# Editing a nanobody against 3-deoxy-manno-octulosonate cytidylyltransferase

The target is 3-deoxy-manno-octulosonate cytidylyltransferase from Synergistales.

Target sequence: MKTLIVIPARYASTRLPGKPLLRIAGVPLVVRVLRQAMRCTSVTDVLVAADDERIADVVRAEGGQVMLTPPDLPSGGDRVAFAAREYGPADIIFNIQVDDPLVGPDIVDPLTELLAPAECSLIP

Starting nanobody, numbered sequentially: QVQLQESGGGLVQAGGSLRLSCAASGITIRNAVLAWYRQTPGKQRERIAIIFIDGEASYVDSVKGRFTISRDDAKNTMYLQMNSLIPEDTAVYYCNLRGAGDHPGELFWGRGTQVTVSS

The two are predicted to dock like this:
Amino acid sequence: MKTLIVIPARYASTRLPGKPLLRIAGVPLVVRVLRQAMRCTSVTDVLVAADDERIADVVRAEGGQVMLTPPDLPSGGDRVAFAAREYGPADIIFNIQVDDPLVGPDIVDPLTELLAPAECSLIP
Amino acid sequence: QVQLQESGGGLVQAGGSLRLSCAASGITIRNAVLAWYRQTPGKQRERIAIIFIDGEASYVDSVKGRFTISRDDAKNTMYLQMNSLIPEDTAVYYCNLRGAGDHPGELFWGRGTQVTVSS
Repeated sequence: MKTLIVIPARYASTRLPGKPLLRIAGVPLVVRVLRQAMRCTSVTDVLVAADDERIADVVRAEGGQVMLTPPDLPSGGDRVAFAAREYGPADIIFNIQVDDPLVGPDIVDPLTELLAPAECSLIP
Repeated sequence: QVQLQESGGGLVQAGGSLRLSCAASGITIRNAVLAWYRQTPGKQRERIAIIFIDGEASYVDSVKGRFTISRDDAKNTMYLQMNSLIPEDTAVYYCNLRGAGDHPGELFWGRGTQVTVSS
């Protein structure tokens, strides 16, 4: 079973431009979310879907995988769908937003176990 | 060429301690995410500890409080201190490096070192 976490990360925002690079206790927000995702032991891969090279550079510096996606995609969900299509087939896709830094192994790993005996399903 | 070499495995009595080392060559660990995995025969390899570039670490529940992952970037070496060992810890232990920079997310593996905990 292939399980993929996709973290959509958009630089442009009307409320908080550069939000994924905003530091919480000295660590960029996208890095905090990436690390929580990488703590998940049931997940095949973790991918940041970014629209800006500044986000991509930070992710690469942390040992994460990043895909540059078109900056004009209308939503985080569309960015996840684009990245998942380009990544390749996966049985489960978790969409973890940059503003959800507490979503990690204590949520993701139990859900993956519950889904493992069943067929593939997508989680938006 | 990237190579990871584990050492420090062996036979130990229950309650004992071992320290595993993983020396890297062909890549610097300074910009890498590092992990220890273990595998028992007939089972999938499981990640038991991970350490990030800034030294933040996370553990699975079965080893939390007993095992400590650490990194020495100057020696290009990662460690796993294993205390209060129990027979269930018997496994082949693998070090794992997730590259950064030009190789983001690329995985490298050691050959493994056997740890056997006898009662």

All structures and binding outcomes here are computer predictions, not measurements.

## CDR2 and the target's Arg35 to Arg39 stretch

Candidate 1 edits the binder's Ile50 to Pro, Glu56 to Asp and Pro104 to Lys. It is predicted to bind more weakly than the starting design. Originally, Ile50 grazes target Met38, Glu56 forms a salt bridge with target Arg35, and Pro104 in CDR3 rests on target Arg60. The variant cannot be placed reliably. Proline could distort the backbone, Asp has less reach, and Lys could repel Arg60, but these effects cannot be separated.

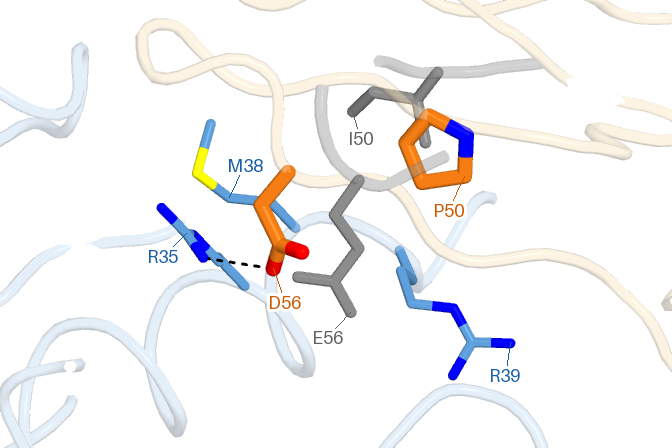
Glu56 to Asp and Ile50 to Pro near target Arg35, Met38 and Arg39, with old side chains gray, new ones orange and target residues blue. Dashes in these pictures mark polar contacts in a single prediction; a bond that most other predictions lack is treated as absent in the text.

Candidate 2 combines Phe52 to Leu, Ser58 to Ala and Ala100 to Gly. These edits may make the binder more potent, and it becomes the current lead. Leu52 packs against target Arg35, Met38 and Arg39 as Phe did, and Ala58 keeps the contact with Arg39. In CDR3, Gly100 still skims target Arg60 and Ala61. Smaller side chains may let the surfaces settle together, though no single edit can take credit. The predicted gain comes despite losing Glu56's salt bridge and a hydrogen bond from binder Arg47 to Arg39's backbone.

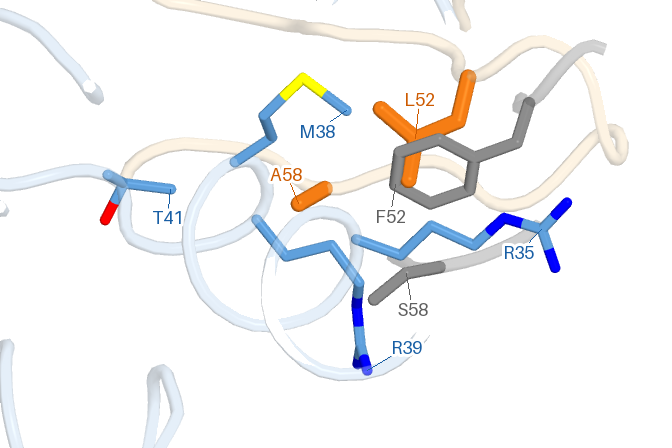
Phe52 to Leu and Ser58 to Ala beside target Arg35, Met38, Arg39 and Thr41.

## Positions across the three CDRs

Candidate 3, Ile29 to Val, improves predicted affinity and is carried forward. Neither version of this CDR1 residue makes steady contact with the target, so the contacts do not explain the gain.

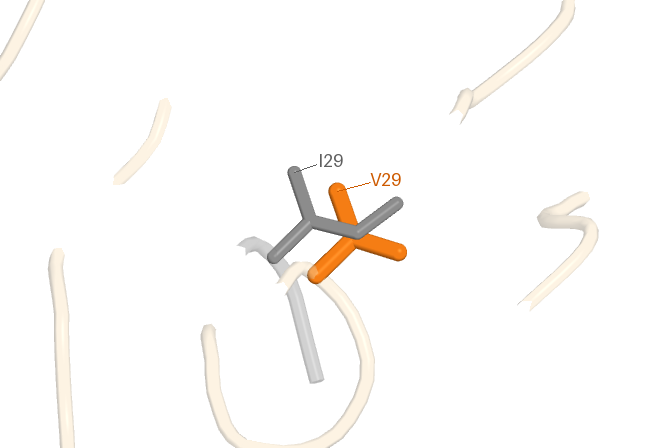
Ile29 to Val, with no target residue close enough to draw.

Candidate 4 edits Arg98 to Gly, and predicted binding falls sharply. In the current lead, this CDR3 arginine lies against target Gly63 and Gly64. Glycines leave backbone exposed for a long side chain to cover. Removing that side chain probably costs an important packing surface, and the model finds no dependable arrangement for the complex.

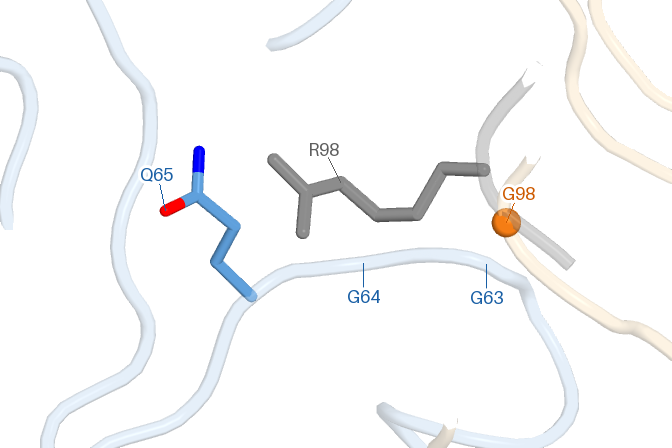
Arg98 to Gly beside target Gly63, Gly64 and Gln65.

Candidate 5 introduces Ile50 to Pro alone, and predicted affinity is badly compromised. Ile50 in CDR2 packs against target Met38, a natural hydrophobic pairing, whereas the variant's position on the target is uncertain. Proline lacks a backbone NH, so it may disturb the strand supporting CDR2 as well as that contact.

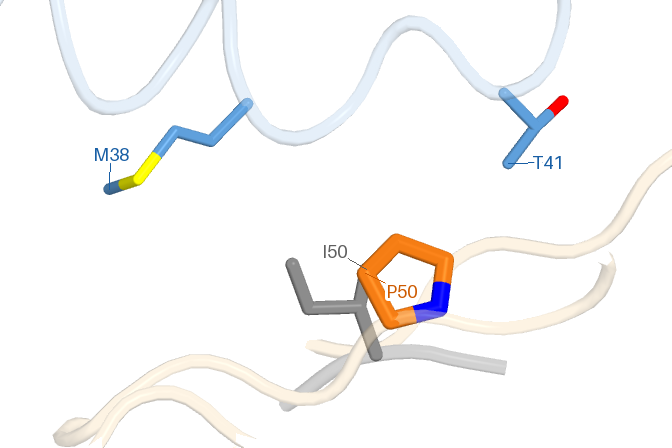
Ile50 to Pro near target Met38 and Thr41.

## CDR3 and the target's Arg60 to Gly63 stretch

Candidate 6, Gly100 to Phe, is predicted to bind far more weakly than the current lead. Binder Gly100 only brushes target Arg60, Ala61 and Gly63, and with Phe no trustworthy binding mode emerges. A light contact need not mean spare room: the ring may crowd the target, or the loop may need glycine's flexibility.

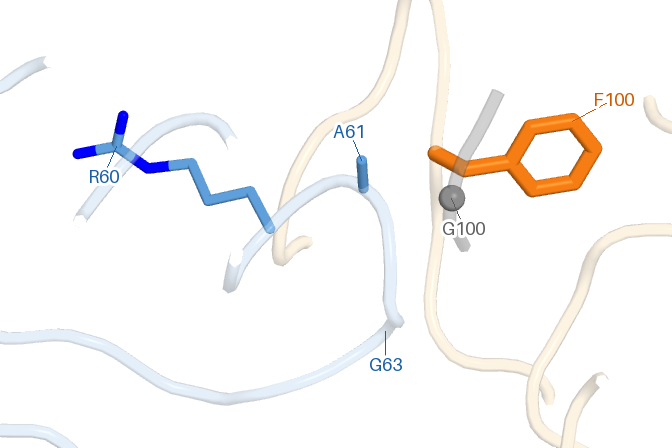
Gly100 to Phe near target Arg60, Ala61 and Gly63.

Candidate 7, Gly100 to Ser, may leave the binder less potent than the current lead. Ser100 packs against target Ala61 in place of glycine's glancing contacts. Even a small side chain seems unwelcome here, perhaps because it shifts the loop, and a firmer local contact does not compensate.

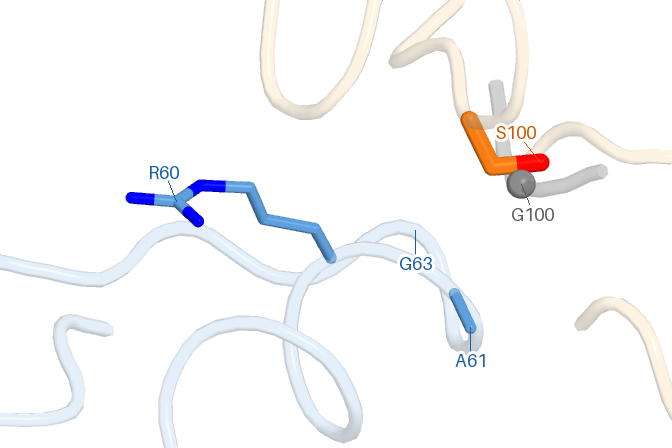
Gly100 to Ser near target Arg60, Ala61 and Gly63.

Candidate 8 carries Val33 to Phe, Gly99 to Asp and Gly101 to Glu, which together greatly weaken predicted affinity. In the current lead, Val33 in CDR1 sits against target Met38 and Gly63, Gly99 grazes Arg60 and Gly63, and Gly101 grazes Ala61. The variant has no reliable placement. Added bulk, or acidic groups near target Glu62, could be responsible, but the individual effects are unknown.

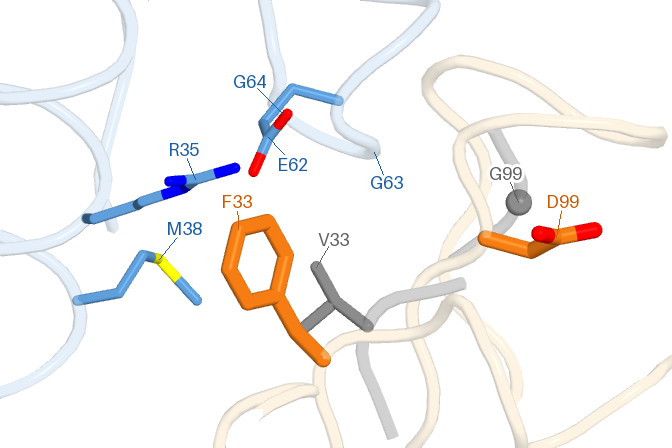
Val33 to Phe and Gly99 to Asp near target Arg35, Met38, Glu62, Gly63 and Gly64.

## Around target Met38 and Arg39

Candidate 9 edits Ala57 to Tyr. Predicted binding rises, making this the current lead. Ala57 in CDR2 had only a slight contact with target Arg39, whereas Tyr57 hydrogen-bonds to it through the binder's backbone. Neighbouring Glu56 now packs against Arg39 too. Since the bond does not use the ring, tyrosine may help indirectly, by favoring a suitable extended backbone shape.

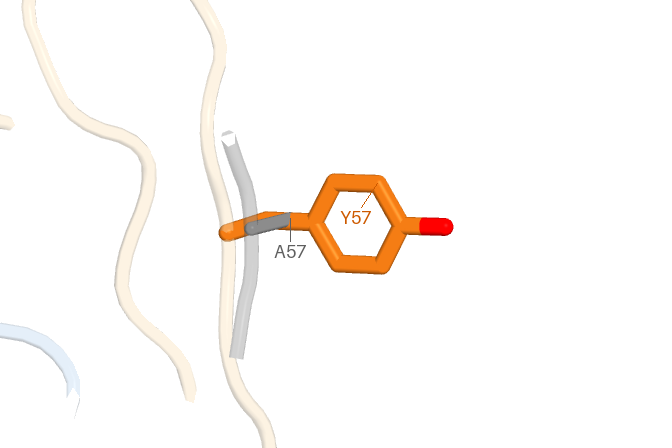
Ala57 to Tyr, with no target residue close enough to draw.

Candidate 10 introduces Val33 to Ile, and predicted affinity is compromised. Ile33 contacts target Met38 and Gly63 just as Val did, but its neighbours respond. Binder Leu52 loses Met38, while Arg98 loses Gly64 and gains a salt bridge to target Asp45. The extra carbon seems to nudge a snug cluster apart, and the new charge pair does not cover the cost.

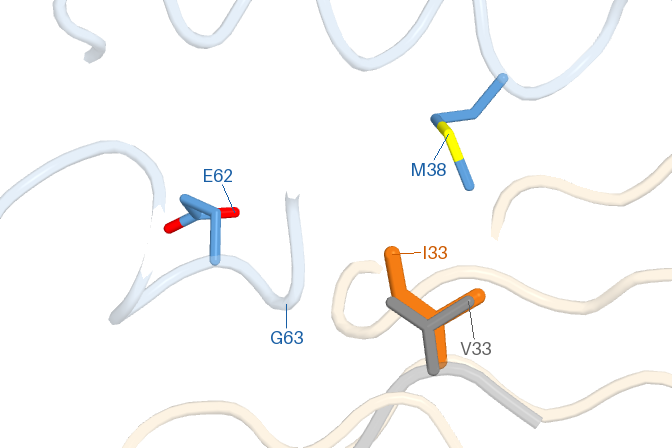
Val33 to Ile beside target Met38, Glu62 and Gly63.

## CDR3 and the neighbouring loops

Candidate 11 repeats Arg98 to Gly, now with Tyr57 present, and is predicted to bind far more weakly than the current lead. Arg98 was still covering target Gly63 and Gly64, and without it the complex again becomes uncertain. The added CDR2 contacts apparently cannot replace this packing.

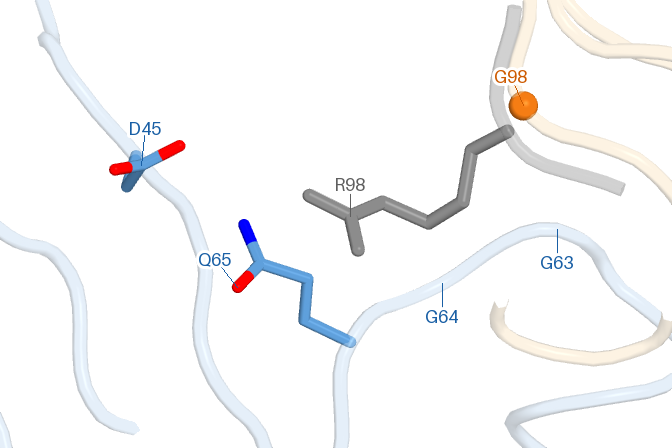
Arg98 to Gly near target Asp45, Gly63, Gly64 and Gln65.

Candidate 12 combines Asp54 to Ser, Gly99 to Val and Gly100 to Glu. These edits may render the binder much less potent than the current lead. Ser54 still touches target Arg35 but cannot form Asp's salt bridge. Val99 and Glu100 lose the light contacts their glycines made around target Arg60 and Gly63.

The interface also rearranges. Binder Arg98 pairs with target Asp45, Asp102 pairs with target Arg60, and Gly101 forms a main-chain hydrogen bond with target Val66. Meanwhile Leu52 and Glu56 come off Arg39, and Arg98 leaves Gly63. As in candidate 10, new polar contacts do not appear to repay lost packing, though no edit can be blamed individually.

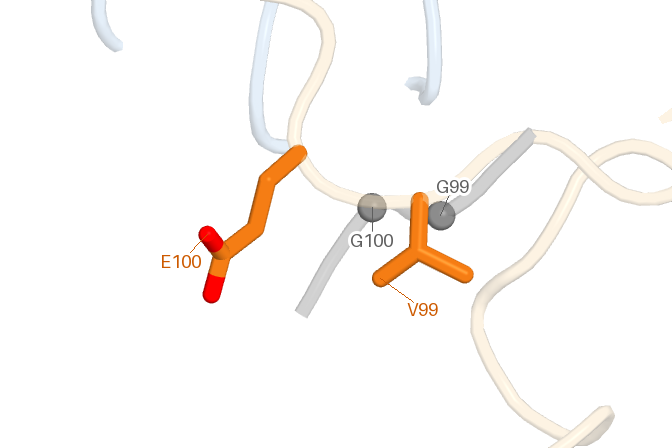
Gly100 to Glu and Gly99 to Val, with the old binder laid onto the new pose and no target residue close enough to draw.

Candidate 13, with Ile50 to Gly, Glu56 to Lys and Gly100 to Gln, greatly weakens predicted affinity. In the current lead, Ile50 skims target Met38, Glu56 rests on Arg39, and Gly100 lies by Arg60, Ala61 and Gly63. The variant cannot be positioned with confidence. A hollow at 50, positive charge facing the target's arginines, and bulk at 100 are all plausible causes.

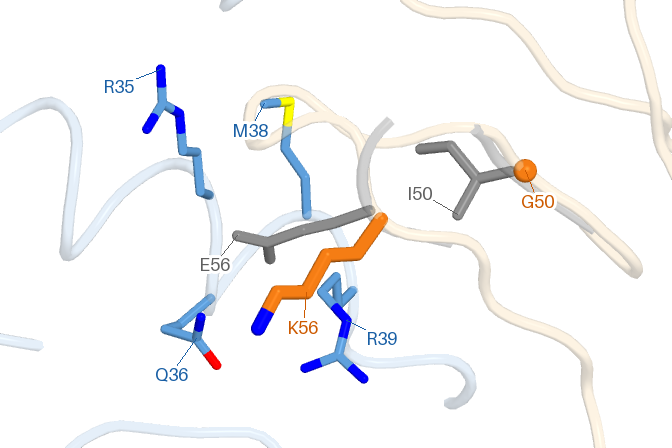
Glu56 to Lys and Ile50 to Gly, with the variant laid onto the earlier design's pose near target Arg35, Gln36, Met38 and Arg39.

Candidate 14 makes the edits Val33 to His, Tyr57 to Ser and Arg98 to Leu, and predicted binding falls steeply. The replaced residues supplied packing against target Met38, Gly63 and Gly64, plus the backbone bond to Arg39. No dependable complex emerges. His is bulkier and more polar than Val, and Leu lacks Arg's reach, but either explanation is tentative. Ser could in principle keep the backbone bond.

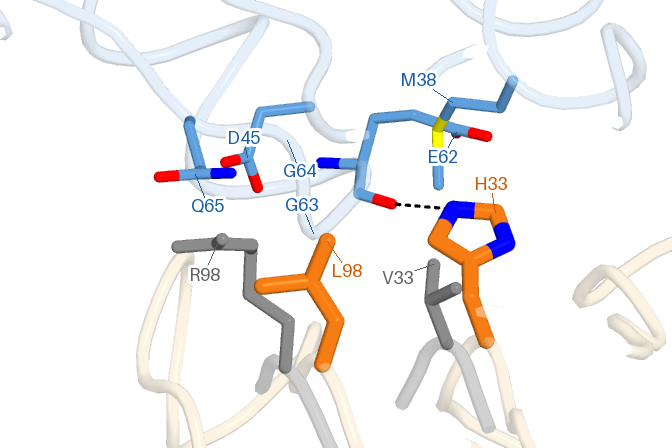
Arg98 to Leu and Val33 to His near target Met38, Asp45, Glu62, Gly63, Gly64 and Gln65.

Candidate 15 introduces Gly100 to His, and predicted affinity is severely compromised. Glycine's light contacts with target Arg60, Ala61 and Gly63 give way to an uncertain placement. Rings here cost more than serine does, which suggests limited space, perhaps alongside a need for flexibility.

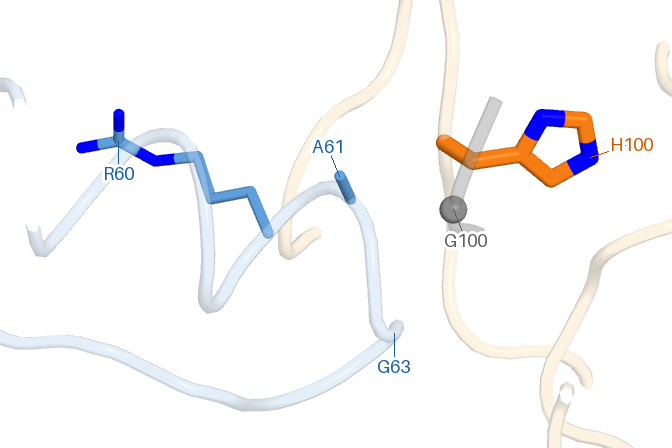
Gly100 to His near target Arg60, Ala61 and Gly63.

## The interface as a whole

The best design is candidate 9, which carries Ile29 to Val, Phe52 to Leu, Ala57 to Tyr, Ser58 to Ala and Ala100 to Gly. It is predicted to bind far better than the start, with a confidently modelled interface.

Final sequence: QVQLQESGGGLVQAGGSLRLSCAASGITVRNAVLAWYRQTPGKQRERIAIILIDGEYAYVDSVKGRFTISRDDAKNTMYLQMNSLIPEDTAVYYCNLRGGGDHPGELFWGRGTQVTVSS

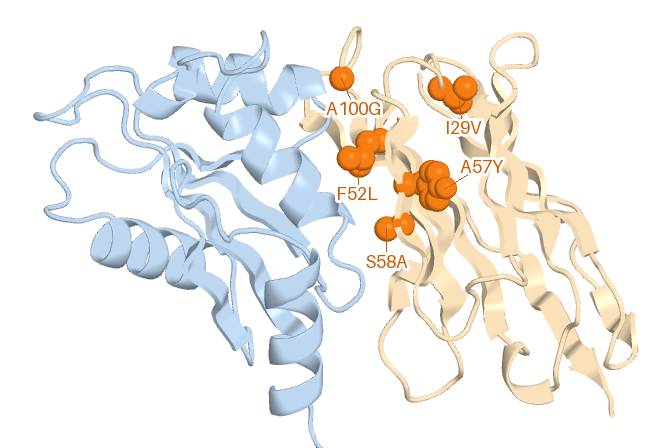
The final complex, with the target pale blue, the binder pale orange and side chains that differ from the start as orange spheres.

Around target Arg35, Met38 and Arg39, the predictions favor compact hydrophobic packing from binder Val33, Leu52 and Ala58, with Ile50 retained. Acidic Asp54 pairs with Arg35, while Glu56 and the backbone of Tyr57 engage Arg39. The framework contributes too: Arg47 hydrogen-bonds to the backbone of target Met38 and Cys40, and Val60 rests on Thr41. Val is preferred to Ile at 29, for reasons the contacts leave open.

Around target Arg60 to Gly64, they favor a long side chain, Arg98, over the target's two glycines, and no side chain at binder position 100. Ile53 packs against target Glu62, and Pro104 and the backbone of Gly105 hold Arg60.

The predictions argue against proline at 50, enlarging Val33 or Gly100, stripping Arg98, and trading established packing for new salt bridges. Adding side chains at 99 or 101, or removing the acids at 54 and 56, also looks risky, although those edits appear only in combinations.